# Nanobody edits against a PRC-barrel domain-containing protein from Thermococci

Target sequence: MVMRLSAIYGKQIYNTKGNYVGYVDEVLIEIDQGCGRVLALVLPGEKVGVPYDRVTAIGDIILVRAKEE

Starting nanobody, numbered sequentially along the chain: QVQLVESGGGLVQPGGSLRLSCAASGFTVSTYDMAWFRQAPGKEREGVSWLLTIGNLTTYVDSVKDRFTISRHNANNTVYLQMNMLKPEDTAIYYCAAAKDVELWGYEDYYDYWGQGTQVTVSS

This is the structural model for those sequences.
């Protein structure tokens, strides 16, 4: 899937249990020898974020896998 | 049985350095999201630094950025927190924490395993 970063900024994040998590303030990208990958979506404030491997879907909202308790 | 044991705390003068260790047993530290939290007297416990499995991403609260470094040494299954340029406001009990998968790395409720804590005191 290809998407512009400008389309991701400000998107709301919900978890798979339907709870609101936050919105995207920053995107952390690893750059290595001409390759890049997304590592995390960072929420506003205290550098709290979602590791990108928790993301299950991106559409009108971003869906992340809820932590199982 | 998972266990985390912190060590390396102590009394240090302002501007000094300490290295905290978190020895893990019952799991392999490279497969868990690892964190350091701290609790100052009379305050709520707060996050300090994180080492995530994705990309070995390290991150820090702004107040310790460029002074603290989190690292992992897989051979001895230990996570470290190197603390440089210590200030009196860094005085706290420091806790090591681990989770298999965090939803948000900054919130302590997502961490399943905790050490007993080690005291760091920065004073003249």
């Amino acid at each position: 899937m290809v998407m512009r970063l400008s389309a991701i900024y400000g998107k709301q994040i919900y978890n798979t249990k339907g709870n609101y998590v936050g919105y995207v303030d920053e995107v952390l990208i690893e750059i290595d020898q001409g390759c890049g990958r997304v590592l995390a979506l960072v929420l506003p404030g205290e550098k709290v974020g979602v590791p990108y491997d928790r993301v299950t879907a991106i559409g009108d909202i971003i869906l992340v896998r809820a932590k199982e308790e | 049985q998972v266990q985390l044991v912190e060590s390396g705390g102590g009394l240090v003068q302002p501007g000094g350095s300490l290295r905290l260790s978190c020895a893990a047993s019952g799991f392999t530290v490279s497969t868990y999201d690892m964190a350091w939290f701290r609790q100052a007297p009379g305050k709520e416990r707060e996050g300090v630094s994180w080492l995530l499995t994705i990309g070995n991403l390290t991150t820090y609260v702004d107040s310790v950025k460029d002074r603290f470094t989190i690292s992992r040494h897989n051979a001895n299954n230990t996570v470290y927190l190197q603390m440089n340029m210590l200030k009196p406001e860094d005085t706290a009990i420091y806790y090591c924490a681990a989770a298999k998968d965090v939803e948000l790395w900054g919130y302590e409720d997502y961490y399943d395993y905790w050490g007993q804590g080690t005291q760091v005191t920065v004073s003249s």

All structures and binding effects described here were computed, and none was measured.

## E to I at position 103 and L to Y at position 104

Applied to the starting design, the first reference, these CDR3 edits yielded a far looser predicted binder. E103 had hydrogen-bonded to target N15 and the backbone of K67, while L104 had rested against target V21, L43, V48 and G49. Isoleucine cannot make those side-chain bonds, and tyrosine needs more room than leucine. The candidate could not be placed reliably on the target, so neither explanation could be checked.

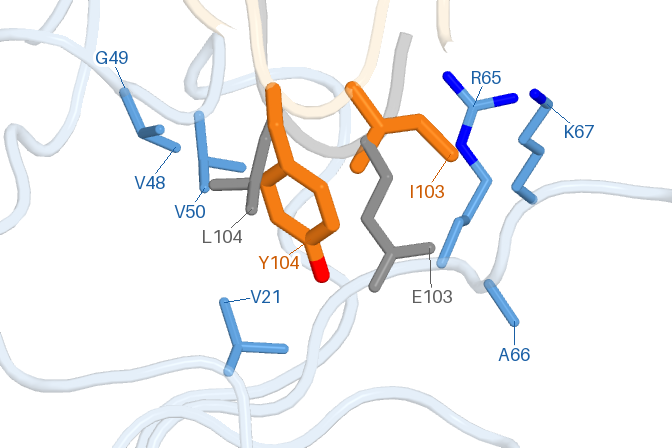
E to I at position 103 and L to Y at position 104 near target V21, V48 and K67, with old side chains gray, new ones orange and target residues blue. Throughout, dashed lines are the polar contacts of just the one model drawn; the text counts only contacts that most of the models share.

## I to V at position 54 and G to Y at position 106

My read on this pair was a probable loss in affinity. In CDR2, I54 had lain against target L39, P51, Y52 and D53, and the shorter valine no longer reached Y52. In CDR3, tyrosine leaned on target V48, which glycine had only grazed. Lost packing or reduced loop flexibility could have accounted for the decline.

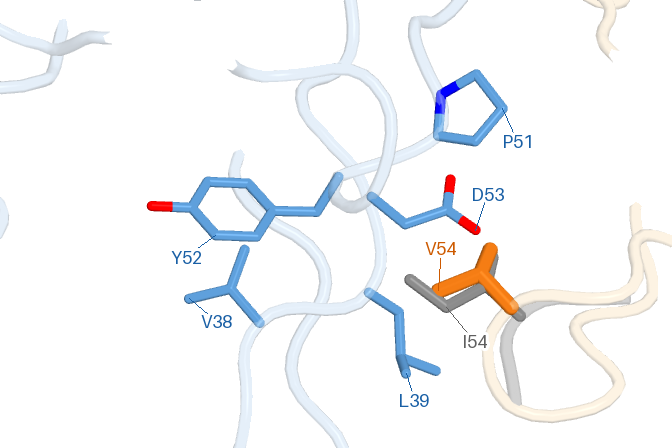
I to V at position 54, with target L39, P51, Y52 and D53.

## A to D at position 99 and Y to K at position 110

For this CDR3 candidate, expected binding was on par with the reference's, and the edits were not kept. D99 formed a salt bridge with target K67, but K110 gave up the tyrosine's packing against that lysine. Binder L104 also lost touch with target L43 and G49, and binder D101 came near the like-charged target D53. Gains and losses may have cancelled.

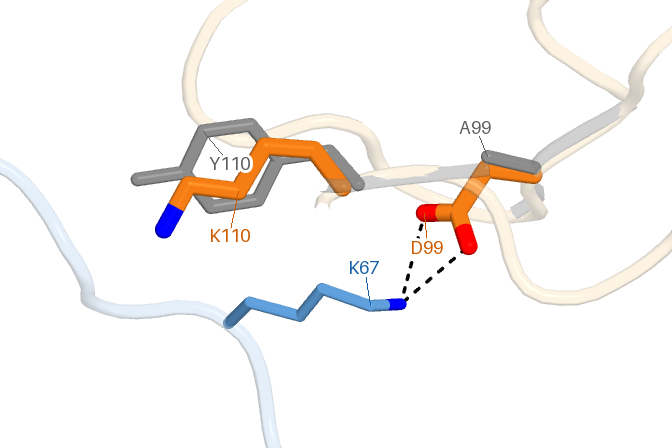
A to D at position 99 and Y to K at position 110, with target K67.

## L to S at position 52 and Y to L at position 110

Predicted engagement with the target faded sharply with these edits. L52, in CDR2, had only brushed target P51, while the ring of Y110 had lain against target K67. Both replacements removed bulk, and serine also removed hydrophobic character. No trustworthy complex emerged, and the pairing left each edit's share unknown.

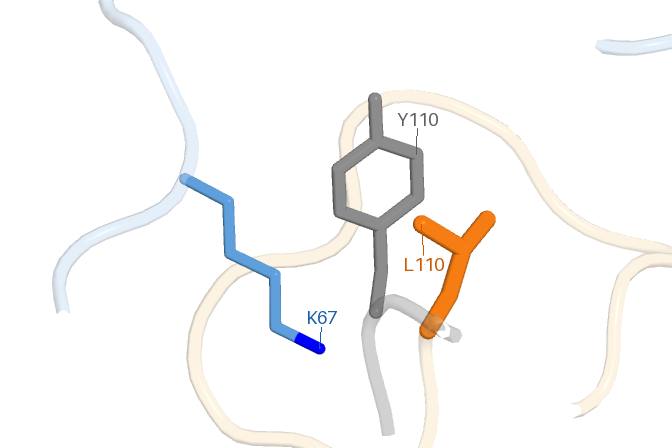
Y to L at position 110, with target K67.

## V to L at position 102

When this CDR3 edit was introduced, predicted binding improved, and the candidate became the reference. Leucine kept the backbone hydrogen bond to target R54, although valine's packing on target P51 was lost in this model. Binder L52 now met P51 in place of binder I54, and binder E103 shifted its packing from target N15 to A66. The benefit may have come from the loops settling differently, since the leucine itself added no contact.

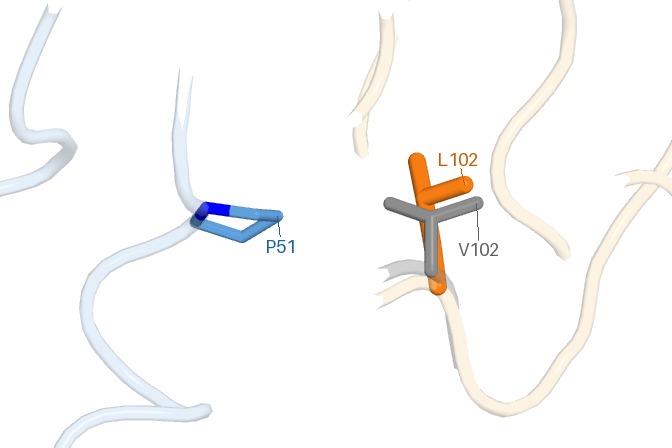
V to L at position 102, with target P51.

## L to Y at position 104

The predicted consequence of this edit was weakened binding. In the reference, L104 touched target V21 and V48, and tyrosine extended that to L43 and G49. However, binder W105 lost target V42, and binder L52 lost target P51. The larger ring may have gained its contacts by unseating other parts of the binder.

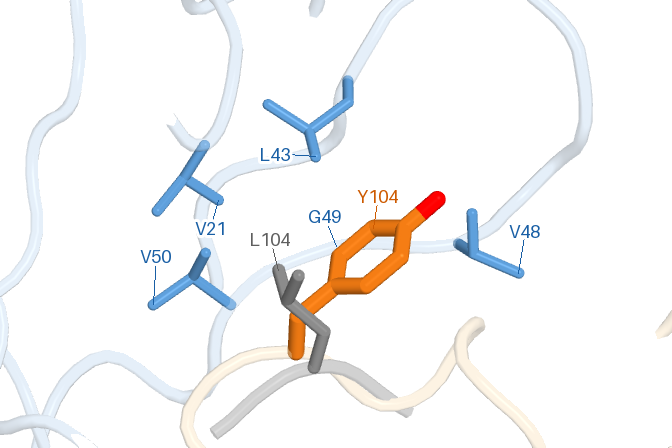
L to Y at position 104, with target V21, L43, V48 and G49.

## L to W at position 102

Applied to the reference, tryptophan yielded a much looser binder in the prediction, with no dependable placement on the target. L102 had held the backbone hydrogen bond to target R54. A site that accommodated valine and leucine plausibly lacked room for an indole ring while keeping the backbone in position.

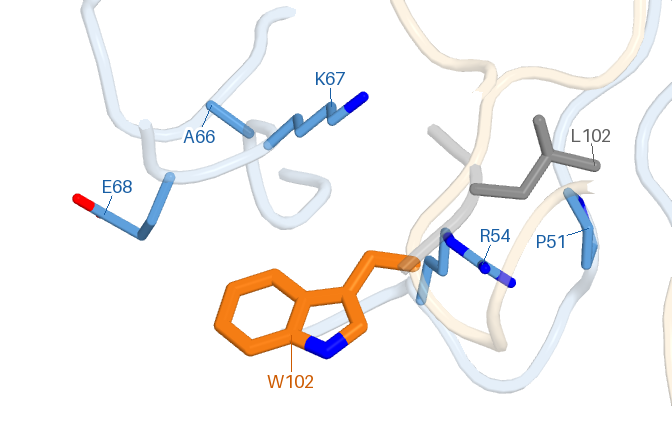
L to W at position 102, with target P51, R54 and K67.

## E to V at position 103

I read this edit as a probable loss in affinity. Valine sat against target R54 and V64 but gave up glutamate's hydrogen bonds to target N15 and the K67 backbone. New salt bridges, from binder D33 to target R54 and binder D101 to target R65, did not make up the difference. This suggested that the site favored a long hydrogen-bond acceptor over nonpolar packing.

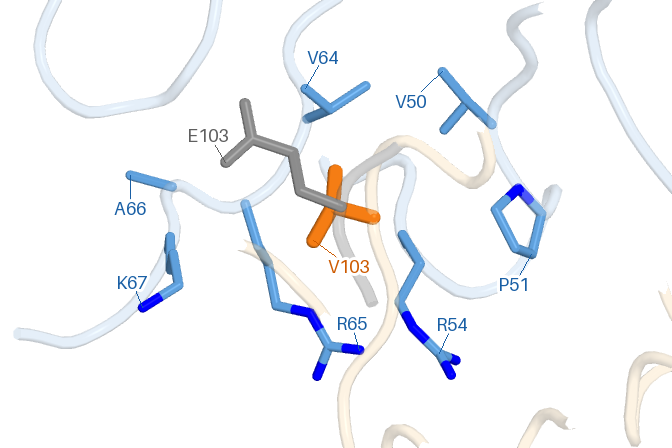
E to V at position 103, with target R54, V64 and K67.

## G to S at position 106

For the serine candidate, expected binding was weaker than the reference's. Glycine had skimmed target K47 and V48. Serine settled against V48, but neighboring binder Y107 lost that contact, and a new salt bridge from binder D62 to target K47 did not rescue the result. With the earlier tyrosine candidate, this hinted that the loop preferred glycine's small size or backbone freedom.

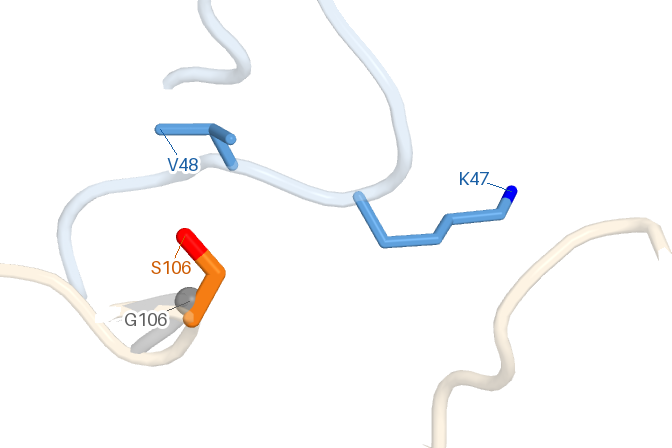
G to S at position 106, with target K47 and V48.

## D to Q at position 101 and L to Y at position 104

Modelled engagement fell away steeply with this CDR3 pair. Neutral glutamine lost the salt bridge from D101 to target R54 and only skirted R54, K67 and E68. Y104 again added target L43 and G49 while binder W105 lost target V42. The drop exceeded that for tyrosine alone, so the missing salt bridge may have compounded a poorer fit.

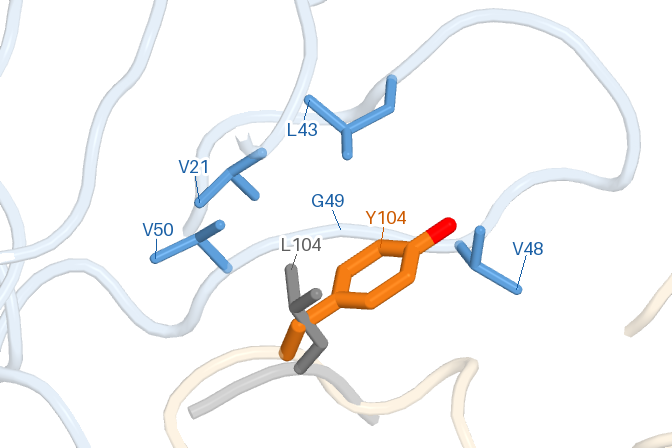
L to Y at position 104, with target V21, L43, V48 and G49.

## W to Q at position 50 and L to D at position 102

When these edits were introduced, predicted binding weakened greatly, and no credible bound arrangement was found. W50, in CDR2, had scarcely met target K47, though so large a ring may have supported the binder's own loops. Aspartate put a charge where leucine had sat near target P51 and R54. Either edit could have been responsible.

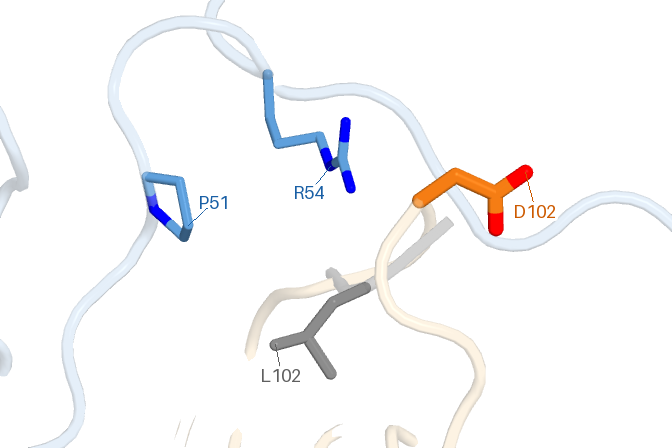
L to D at position 102, with target P51 and R54.

## L to E at position 102

The computed consequence was severely weakened binding, again without a reliable complex. An acid might have seemed a natural partner for target R54, but leucine's hydrogen bond to that residue came from its backbone. Taken together, the variants at position 102 pointed to a need for a medium-sized nonpolar side chain beside target P51.

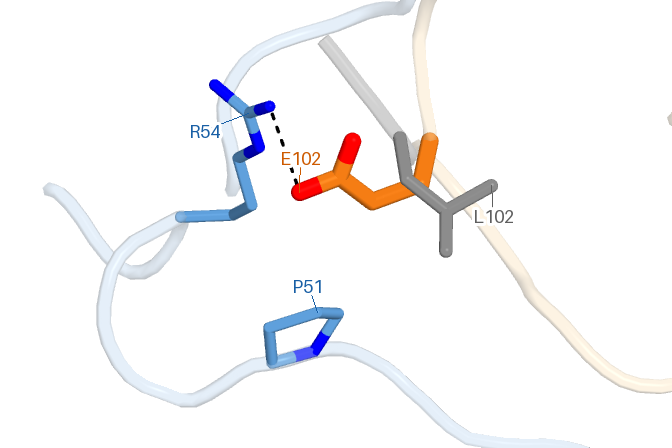
L to E at position 102, with target P51 and R54.

## Y to F at position 107 and Y to R at position 110

Together, these CDR3 edits yielded a looser predicted binder. F107 still lay against target V48 and R110 against target K67, but hydrogen bonds from binder L102 to target R54 and binder E103 to target N15 disappeared. A positive charge beside K67, or removal of the hydroxyl at position 107, may have shifted the loop.

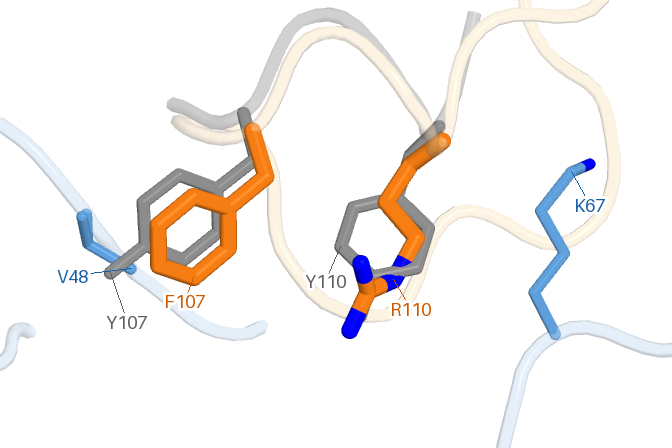
Y to F at position 107 and Y to R at position 110, with target V48 and K67.

## T to Y at position 59 and D to Q at position 101

My read on this candidate was a probable gain in affinity, and it became the reference with both edits. T59, in CDR2, had made no lasting contact. Tyrosine reached target L28, V42 and E46 and hydrogen-bonded to the E46 backbone, a good match for a ring with a polar tip. Q101 again gave up the salt bridge to target R54. The contacts made Y59 the more plausible source of the gain, but neither edit was tested alone.

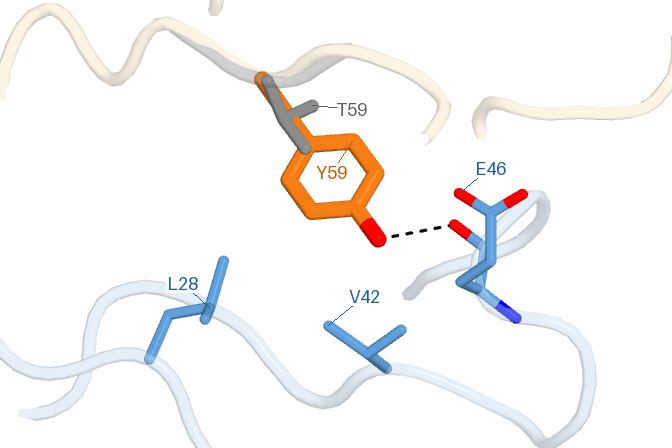
T to Y at position 59, with target L28, V42 and E46.

## L to G at position 52

For the glycine candidate, expected binding was far weaker than the reference's, and its position on the target remained unresolved. L52 had rested on target P51. Glycine removed that nonpolar surface and may also have loosened CDR2. This single edit suggested that serine at the same position could have contributed to the earlier large loss.

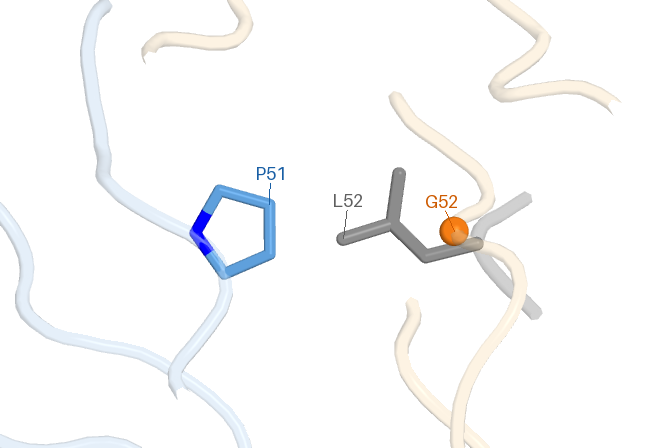
L to G at position 52, with target P51.

## T to R at position 58 and L to Y at position 104

Predicted engagement dropped heavily with these edits. T58, in CDR2, had no consistent target contact, while L104 had touched target V21 and V48. The candidate gave no convincing complex, so contacts could not explain the size of the loss. Arginine might have disturbed the stretch between binder L57 and Y59, adding to the cost already seen for Y104.

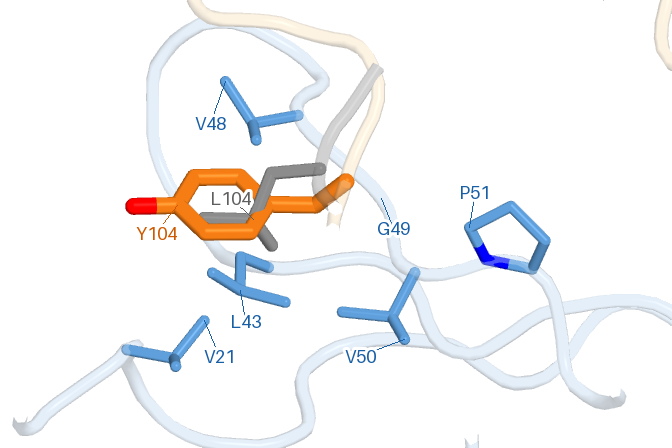
L to Y at position 104, with target V21, V48 and V50.

## L to Y at position 104 in the Y59 and Q101 background

When tyrosine alone was introduced into this reference, predicted binding weakened. It kept leucine's contacts with target V21 and V48 and added V50, so the contacts did not explain the decline. The loss was milder than with R58 present, which implicated the arginine in that result. Every candidate carrying Y104 had fared worse than its reference.

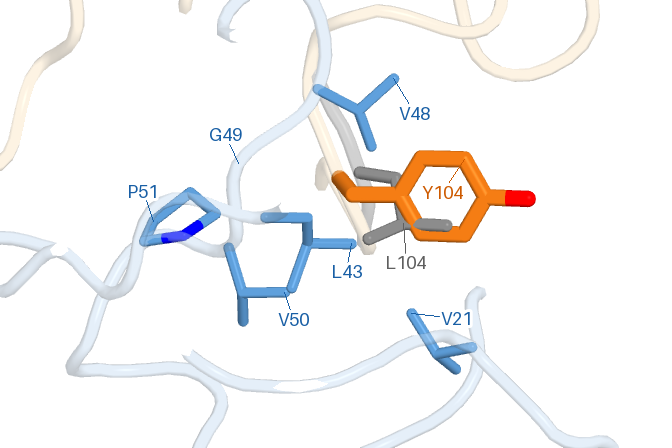
L to Y at position 104, with target V21, L43, V48 and V50.

## The final design and what the predictions favored

The best design carried T to Y at position 59, D to Q at position 101 and V to L at position 102. Its predicted binding was far better than the starting design's, with moderate confidence in the modelled interface.

Final sequence: QVQLVESGGGLVQPGGSLRLSCAASGFTVSTYDMAWFRQAPGKEREGVSWLLTIGNLTYYVDSVKDRFTISRHNANNTVYLQMNMLKPEDTAIYYCAAAKQLELWGYEDYYDYWGQGTQVTVSS

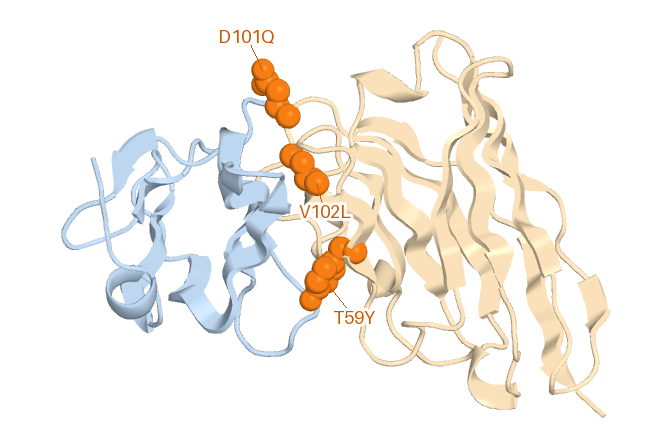
The whole final complex, with the target pale blue, the binder pale orange and side chains that differ from the start as orange spheres.

The predictions favored a largely nonpolar interface held in register by hydrogen bonds. At its center, binder W105, which was never edited, covered target A40, V42 and V48 through P51 and paired backbone to backbone with G49. Beside it, they favored leucine at position 104 against target V21 and V48, and glycine at 106. Position 102 did best with leucine, which lay on target P51 in the final model and kept its backbone bond to R54. Position 103 favored glutamate, bonded to target N15 and the K67 backbone.

In CDR2, the favored design placed hydrophobic L52, I54 and L57 across target P51, Y52, L39 and L28, with Y59 extending toward V42 and E46. Around the edge, binder Y107 lay on target V48, binder Y110 and D112 met target K67, and binder E46 formed a salt bridge with target K47.

The predictions argued against tryptophan or acids at binder position 102, tyrosine at 104, nonpolar replacements at 103, side chains at 106 and stripping the side chain from 52. Extra salt bridges or packing did not reliably help when established contacts were lost along the way.